User: The target is the SWIB/MDM2 domain of Arabidopsis thaliana zinc finger CCCH domain-containing protein 19.

Target sequence: SDETMEWASKELLDLVVHMRRGDRSFLPMLEVQTLLLAYIKRYNLRDPRRKSQVICDSRLQNLFGKSHVGHFEMLNLLDSHFLK

Starting nanobody: DVQLVESGGGLVQPGGSLRLSCAASGFTSSPYVSGWFRQAPGKEREFIGAISWIGGTTYYAVSEKGRFTISRDNSKNTLYLQMNSLRPEDTAVYYCAAEPERSMISVFSEWYSYWGQGTLVTVSS

Structure prediction before any mutation:
């Protein structure tokens, strides 16, 4: 797909497509948060020593630009990946 | 100081209804966002829904849409959760939460700064 016609950044669409078995249809923010939460649980990405922190795997590092991210910053960064 | 106190939990038969209340006190101003979560034994806290205080807009987890309604009474600083068509799998401790400084609604429990102690809802014959 042409990125100028997509509703989200390449990095966010990669997460969405991964979690939805190829479906790249628009999702509103709360639904995207639900997928992100499922992803974090699925790959056990919470920092056991600091529950407020997510330890980013390679996909989340591409998405957020960090190896560790707090929930507040993570959700603010997520919003910036919506293009329309 | 800030307190959130849930009430209205109890035993209810499948198919029944229950209305939970969350009384808030000690905030210097209304929070931007309040919401409801629940936690069944052995599971993580699960987002039910939230309300933005400024616009009154409500958001619900997709799985709960249609059965649960969130409302607020500003004069009483009280948040409500109306639960209909209850099922045994709705058995959980129900928590209200509030975020006084950020306006985004979130499914992540870590987003919310203040929490009540919870009220138990049991759905069983």
């Amino acid at each position: 797909s042409d990125e100028t016609m997509e509703w989200a950044s390449k990095e966010l669409l990669d997460l969405v497509v991964h979690m939805r078995r190829g479906d790249r249809s628009f999702l509103p923010m709360l639904e995207v948060q639900t997928l992100l939460l499922a992803y974090i649980k699925r790959y056990n990405l919470r920092d056991p020593r600091r529950k407020s922190q997510v330890i980013c795997d390679s996909r989340l590092q591409n998405l957020f630009g960090k190896s560790h991210v707090g929930h507040f910053e993570m959700l603010n960064l997520l919003d910036s990946h919506f293009l329309k | 100081d800030v307190q959130l106190v849930e009430s209205g939990g109890g035993l209810v038969q499948p198919g029944g209804s229950l209305r939970l209340s969350c009384a808030a006190s000690g905030f210097t101003s209304s929070p931007y966002v309040s919401g409801w979560f629940r936690q069944a034994p052995g599971k993580e806290r699960e987002f039910i829904g939230a309300i933005s205080w400024i616009g009154g807009t409500t958001y619900y987890a997709v799985s709960e849409k249609g059965r649960f309604t969130i409302s607020r009474d500003n004069s009483k600083n009280t948040l409500y959760l109306q639960m209909n068509s209850l099922r045994p799998e709705d058995t959980a401790v129900y928590y209200c939460a509030a975020e006084p400084e950020r306006s985004m609604i979130s499914v992540f429990s870590e987003w919310y700064s203040y929490w009540g102690q919870g009220t138990l809802v049991t759905v069983s014959s």

All structures and binding changes here come from a model's predictions of each variant's interface, not from measurements.

The first trial changes the binder's CDR3: serine 106 to histidine, glutamate 110 to glutamine and tryptophan 111 to valine. What happens?

Expert: Predicted affinity falls sharply, so the starting design remains the baseline. Originally, Ser106 hydrogen-bonds to target Gln33, Glu110 forms a salt bridge with target Arg46, and Trp111 covers target Phe72 and Leu75. The variant cannot be placed reliably, so its contacts are unknown.

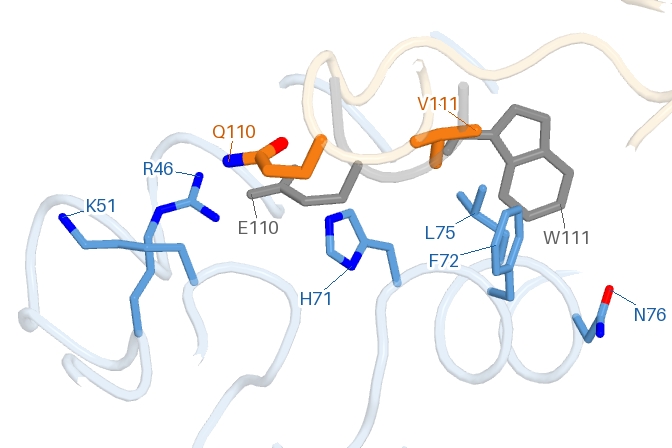
Glutamate 110 to glutamine and tryptophan 111 to valine, with old side chains gray, new ones orange and target residues, including Arg46, Phe72 and Leu75, blue. Each close-up shows one of several predicted models, with close polar atoms joined by dashes; a bond that most other predictions lack is treated as absent in the text.

User: What about tyrosine 32 to leucine in CDR1, with serine 103 to arginine and methionine 104 to arginine in CDR3?

Expert: This variant is predicted to bind more weakly. Met104 rests against target Leu75, whereas Arg104 hydrogen-bonds to that residue's backbone and pairs with target Asp79. Those gains apparently fail to offset losses elsewhere, including the salt bridge from framework Glu44 to target Arg46. Binder positions 32 and 103 make no lasting contact.

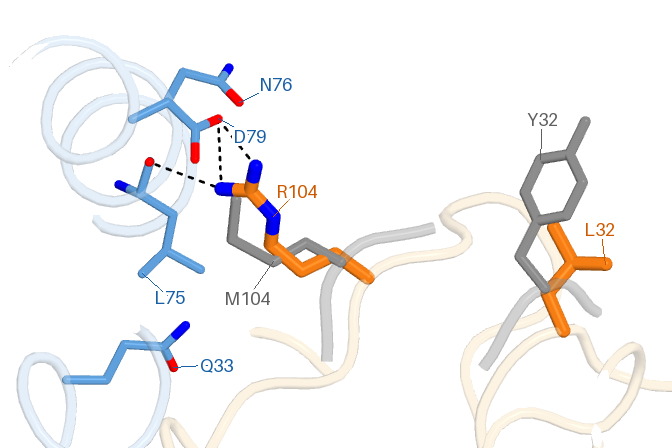
Methionine 104 to arginine and tyrosine 32 to leucine, with target Leu75 and Asp79.

User: And arginine 102 to phenylalanine, phenylalanine 108 to glutamine and glutamate 110 to phenylalanine, all in CDR3?

Expert: They are predicted to destabilize the complex greatly. Phe108 normally sits among target Gln33, Leu36, Leu37, Ile40, His71, Met74 and Leu75, a mostly hydrophobic pocket probably ill suited to glutamine. The binder now docks differently: Gln108 meets target Thr34, Phe110 meets target Ala38 and Lys41, and position 102 leaves target Phe72 to cover part of the vacated pocket.

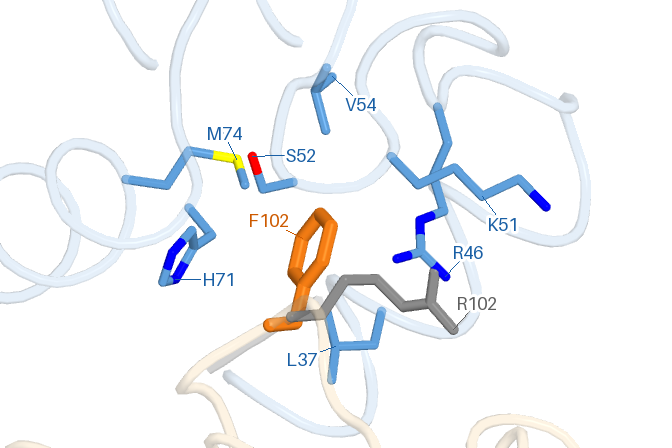
Arginine 102 to phenylalanine near target Leu37, His71 and Met74, with the old binder overlaid on the new pose.

User: How about serine 106 to asparagine, glutamate 110 to tyrosine and tryptophan 111 to leucine?

Expert: Binding is predicted to be far weaker, and no dependable pose emerges. As in the first trial, the charge facing target Arg46 disappears and the side chain against target Phe72 shrinks, but neither effect is isolated.

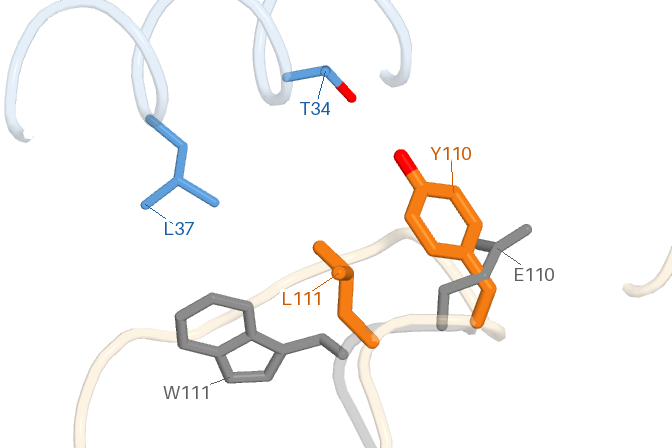
Glutamate 110 to tyrosine and tryptophan 111 to leucine, with target Thr34 and Leu37 and the old binder overlaid on the new pose.

User: What do tyrosine 32 to leucine and methionine 104 to arginine do alongside glutamate 99 to aspartate in CDR3?

Expert: Predicted affinity falls. Arg104 again trades methionine's packing against target Leu75 for a salt bridge with target Asp79, while positions 32 and 99 stay out of steady contact. Binder Tyr59 and Lys65 engage target Glu31, but binder Glu44 loses its bridges to target Lys41 and Arg46.

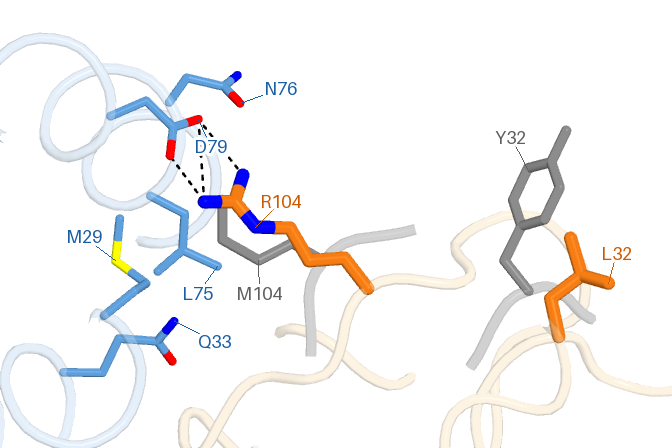
Methionine 104 to arginine and tyrosine 32 to leucine, with target Gln33, Leu75 and Asp79.

User: What if methionine 104, phenylalanine 108 and tryptophan 111 all change to tyrosine?

Expert: The complex is predicted to be much less stable, and its geometry is uncertain. All three original side chains touch target Leu75. Hydroxyl groups may be costly to bury on that greasy surface, especially in the pocket around binder Phe108.

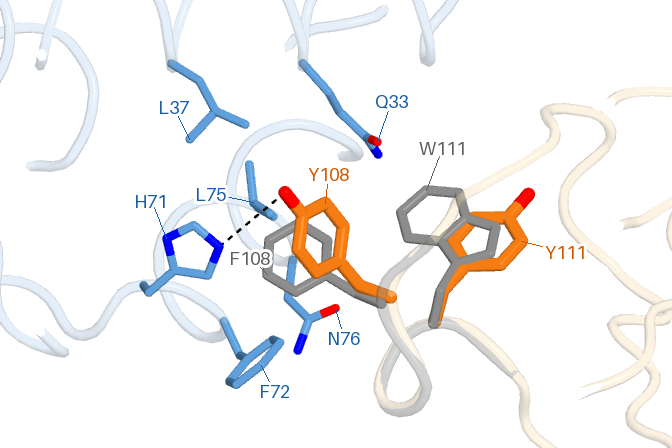
Phenylalanine 108 to tyrosine and tryptophan 111 to tyrosine, with target Leu37, Phe72 and Leu75 and the old binder overlaid on the new pose.

User: And tyrosine 32 to proline, serine 52 to arginine in CDR2 and proline 100 to serine in CDR3?

Expert: Predicted affinity rises slightly, making this the baseline. None of these positions holds a steady contact before or after, so contacts do not explain the gain. Adding and removing prolines might adjust loop shape.

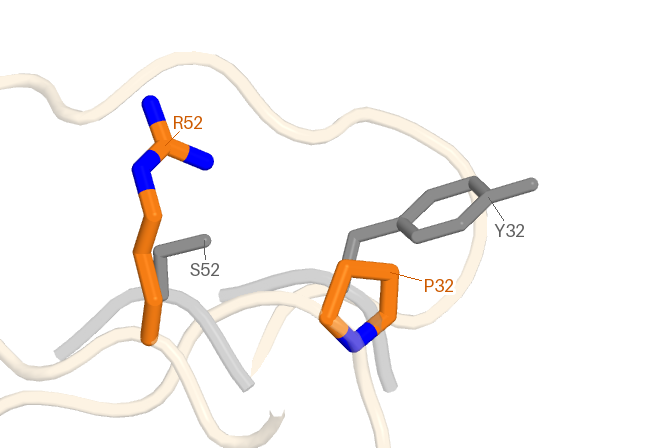
Tyrosine 32 to proline and serine 52 to arginine, with no target residue near enough to draw.

User: From there, what about arginine 52 to serine, glutamate 99 to aspartate and methionine 104 to glutamate?

Expert: That design is predicted to bind far more weakly. Position 104 lets go of target Leu75, plausibly because a carboxylate is a poor partner for leucine, and binder Ile105 loses its backbone hydrogen bond to target Gln33. The other changed positions make no lasting contact, though they could act indirectly.

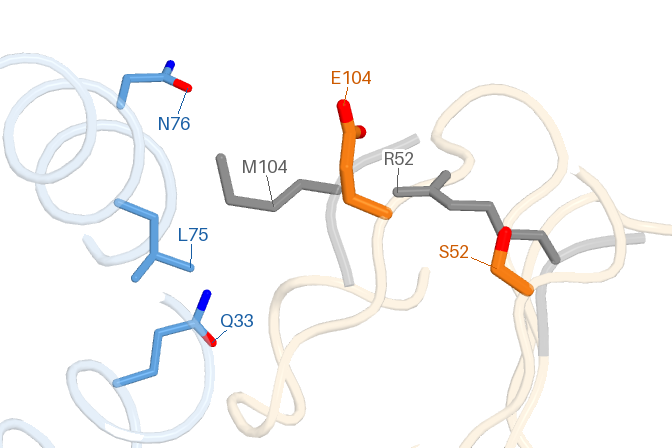
Methionine 104 to glutamate and arginine 52 to serine, with target Gln33 and Leu75.

User: How do glutamate 101 to arginine and methionine 104 to tyrosine fare in CDR3?

Expert: Together they are predicted to destabilize the complex. Arg101 gains a contact with target Phe72, but Tyr104 only grazes target Asn76 and Asp79 instead of resting on Leu75. A rigid ring may fit here less well than flexible methionine.

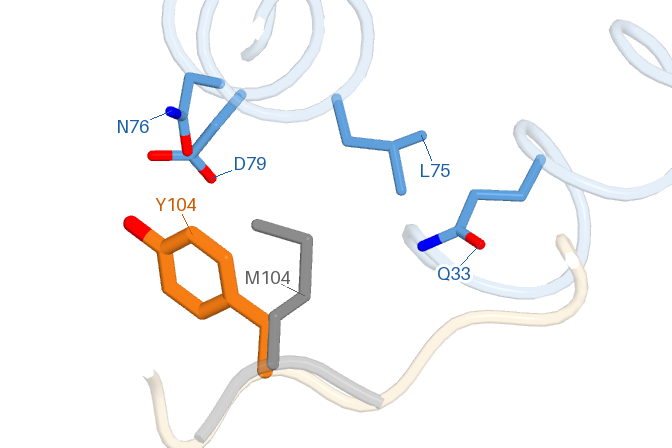
Methionine 104 to tyrosine, with target Leu75, Asn76 and Asp79.

User: And glutamate 101 to arginine with tryptophan 111 to phenylalanine?

Expert: This variant is predicted to bind more tightly and becomes the baseline. Phe111 keeps tryptophan's contacts with target Phe72 and Leu75, binder Met104 additionally reaches target Asn76, and Arg101 has no steady partner. The smaller ring may fit more comfortably, but either change could be responsible.

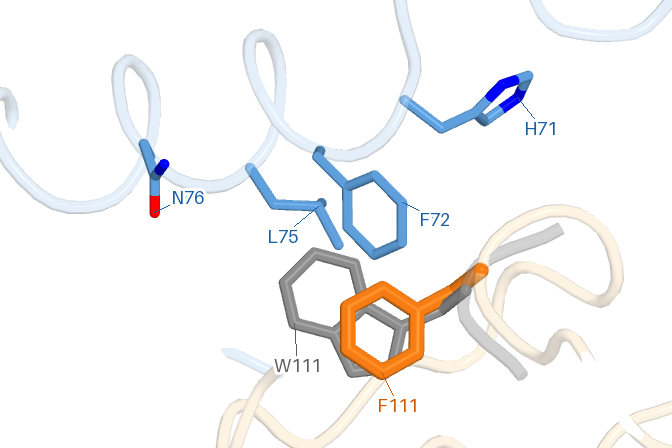
Tryptophan 111 to phenylalanine, with target Phe72 and Leu75.

User: What follows from methionine 104 to tyrosine, isoleucine 105 to asparagine and valine 107 to glutamine, all in CDR3?

Expert: Predicted affinity falls steeply, with no trustworthy placement. In the baseline, Ile105 and Val107 both touch target Leu30 and make backbone hydrogen bonds to target Gln33. Polar replacements may undo the packing that holds this stretch in position.

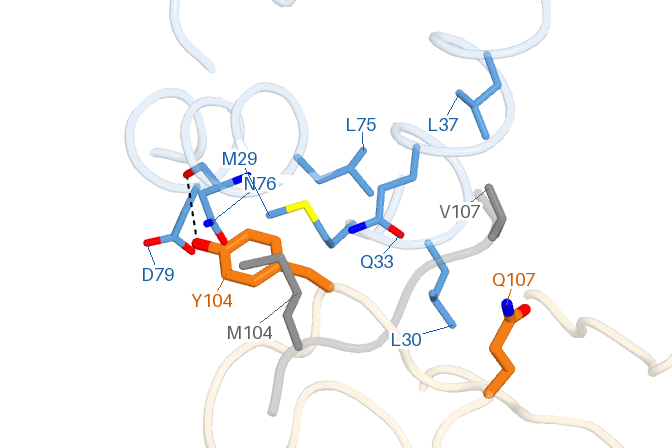
Methionine 104 to tyrosine and valine 107 to glutamine, with target Leu30, Gln33 and Leu75.

User: What about glutamate 99 to aspartate, serine 100 to proline and phenylalanine 111 to tryptophan?

Expert: Weaker binding is predicted. Trp111 still touches target Phe72 and Leu75, positions 99 and 100 have no steady partners, and binder Met104 exchanges target Asn76 for Asp79. These small differences do not clearly explain the loss, though it is consistent with reversing parts of two earlier gains.

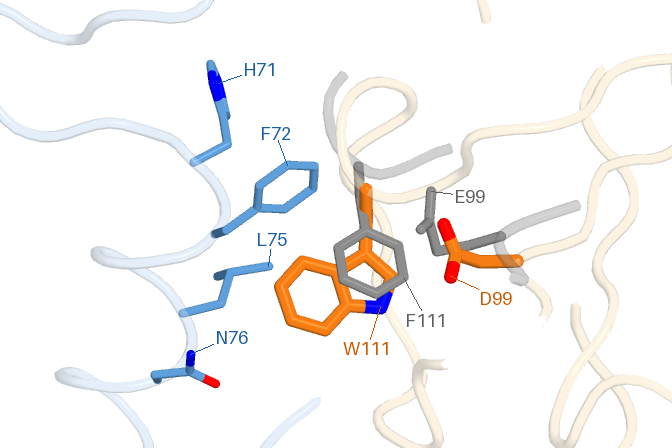
Phenylalanine 111 to tryptophan and glutamate 99 to aspartate, with target Phe72 and Leu75.

User: And valine 107 to histidine with phenylalanine 108 to histidine?

Expert: The pair is predicted to destabilize the complex severely, leaving the binder's position unresolved. Val107 normally lies against target Leu30 while Phe108 fills the pocket. Histidine is probably too polar for one or both sites.

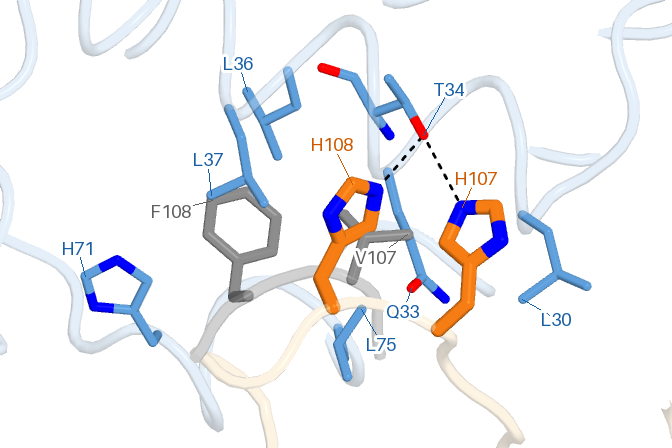
Phenylalanine 108 to histidine and valine 107 to histidine, with target Leu30, Leu37 and Leu75.

User: How about serine 106 to methionine with valine 107 to histidine?

Expert: Predicted affinity falls a long way, and no reliable new contacts can be assigned. Methionine lacks the hydroxyl that Ser106 offers target Gln33, and both replacements are bulkier, so they may crowd the loop against the target helix.

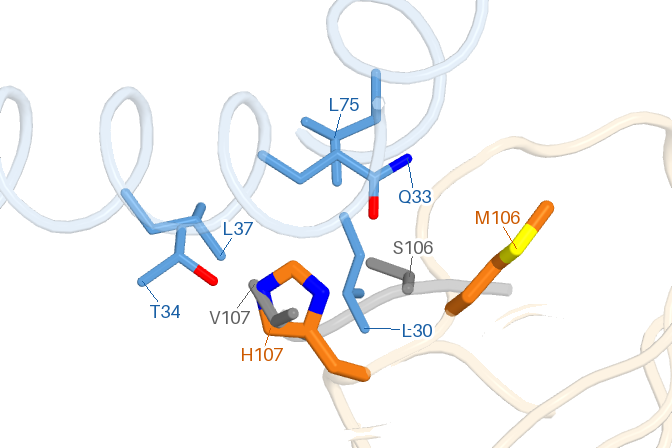
Valine 107 to histidine and serine 106 to methionine, with target Leu30 and Gln33.

User: What do arginine 102 to serine and phenylalanine 111 to methionine do?

Expert: They are predicted to stabilize the complex slightly, and both join the baseline. Ser102 only brushes target Phe72, where arginine lies against it. Met111 keeps target Phe72 and Leu75 and adds His71, suggesting that a flexible hydrophobic chain follows this surface well, although its effect is not isolated.

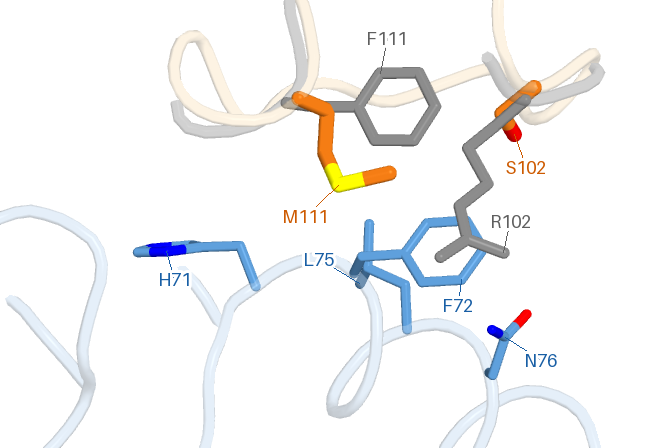
Phenylalanine 111 to methionine and arginine 102 to serine, with target His71, Phe72 and Leu75.

User: And isoleucine 105 to tyrosine with valine 107 to histidine?

Expert: This design is predicted to bind much more weakly and has no convincing pose. Baseline Val107 nestles against target Leu30, Gln33 and Leu37. Larger rings may disturb that fit and the backbone hydrogen bonds from both positions to target Gln33.

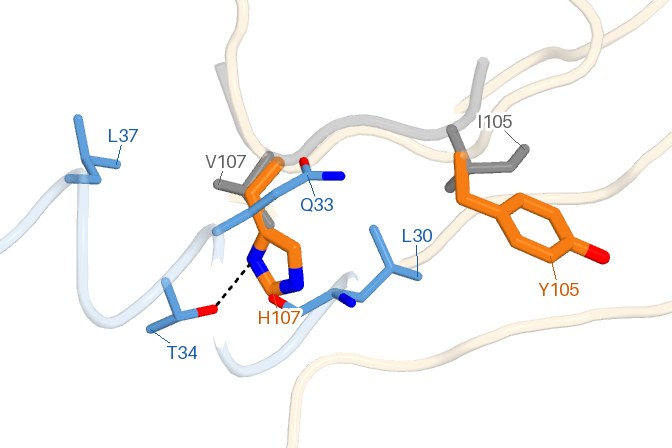
Valine 107 to histidine and isoleucine 105 to tyrosine, with target Leu30, Gln33 and Leu37.

User: What about phenylalanine 108 to valine with methionine 111 to phenylalanine?

Expert: A large fall in affinity is predicted. Val108 retains target Leu37, His71 and Leu75 but no longer reaches Gln33, Leu36, Ile40 or Met74, while position 111 loses target His71. Since Phe111 serves well in an earlier baseline, an underfilled pocket is the likelier cause.

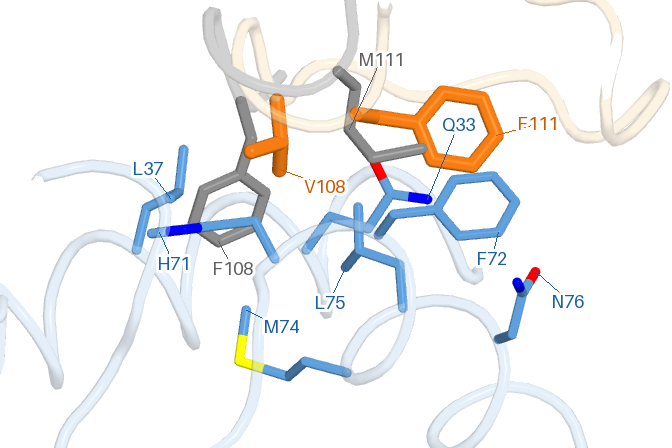
Phenylalanine 108 to valine and methionine 111 to phenylalanine, with target Leu37, His71 and Leu75.

User: How do serine 102 to phenylalanine, serine 106 to asparagine and methionine 111 to valine fare?

Expert: Far weaker binding is predicted. Phe102 settles against target Phe72, but position 106 gives up its hydrogen bond to target Gln33 and touches Leu75 instead. Binder Val111 and Met104 both lose that leucine, suggesting a less favorable seating of the loop.

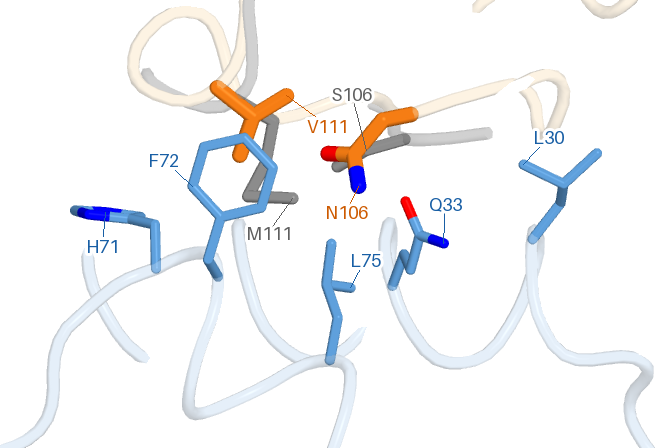
Methionine 111 to valine and serine 106 to asparagine, with target Gln33, Phe72 and Leu75.

User: And valine 107 to histidine, phenylalanine 108 to histidine and methionine 111 to phenylalanine?

Expert: These changes are predicted to destabilize the complex strongly. The binder shifts: His107 keeps target Leu30 but loses the backbone bond to Gln33, and His108 moves to hydrogen-bond with target Thr34. Phe111 takes over part of the pocket, which suggests that the site prefers a nonpolar ring.

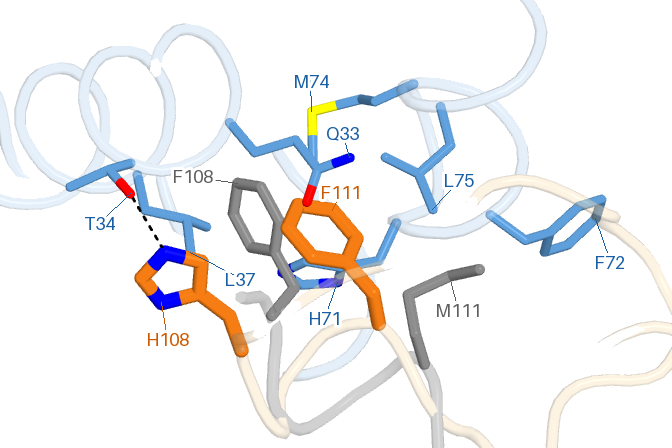
Phenylalanine 108 to histidine and methionine 111 to phenylalanine, with target Thr34, Leu37 and Met74.

User: Which design is best overall, and what does this target want?

Expert: The best is the baseline from the fifteenth trial: DVQLVESGGGLVQPGGSLRLSCAASGFTSSPPVSGWFRQAPGKEREFIGAIRWIGGTTYYAVSEKGRFTISRDNSKNTLYLQMNSLRPEDTAVYYCAAESRSSMISVFSEMYSYWGQGTLVTVSS

It carries Pro32, Arg52, Ser100, Arg101, Ser102 and Met111, and is predicted to bind far more tightly than the starting nanobody, with a confidently modelled interface.

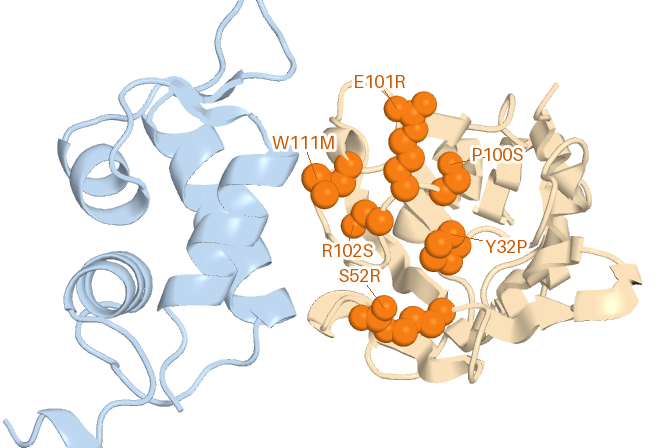
The final complex, with the target pale blue, the binder pale orange and side chains that differ from the start as orange spheres.

The predictions favor a CDR3 built around a large nonpolar ring, Phe108, in the pocket between the target's helices. Beside it, they favor compact, hydrophobic Val107 against target Leu30 and Leu37, and small, polar Ser106, which joins the backbone at 105 and 107 in hydrogen-bonding to target Gln33. Flexible, hydrophobic Met104 and Met111 cover target Leu75, with Met111 also reaching His71 and Phe72. Phenylalanine is a reasonable alternative at 111.

Around this core, binder Glu110 lies against target His71. In the framework, acidic Glu44 pairs with target Lys41 and Arg46, while Phe47 and Val62 touch target Leu30 and Glu31, respectively.

The predictions disfavor designs with smaller or more polar residues at 108, bulkier or more polar ones at 105 to 107, charged residues or tyrosine at 104, or replacements for Glu110, though all of these come in combination with other changes. They favor keeping binder residues 104 to 108 intact while tuning position 111 and the loop positions outside the core.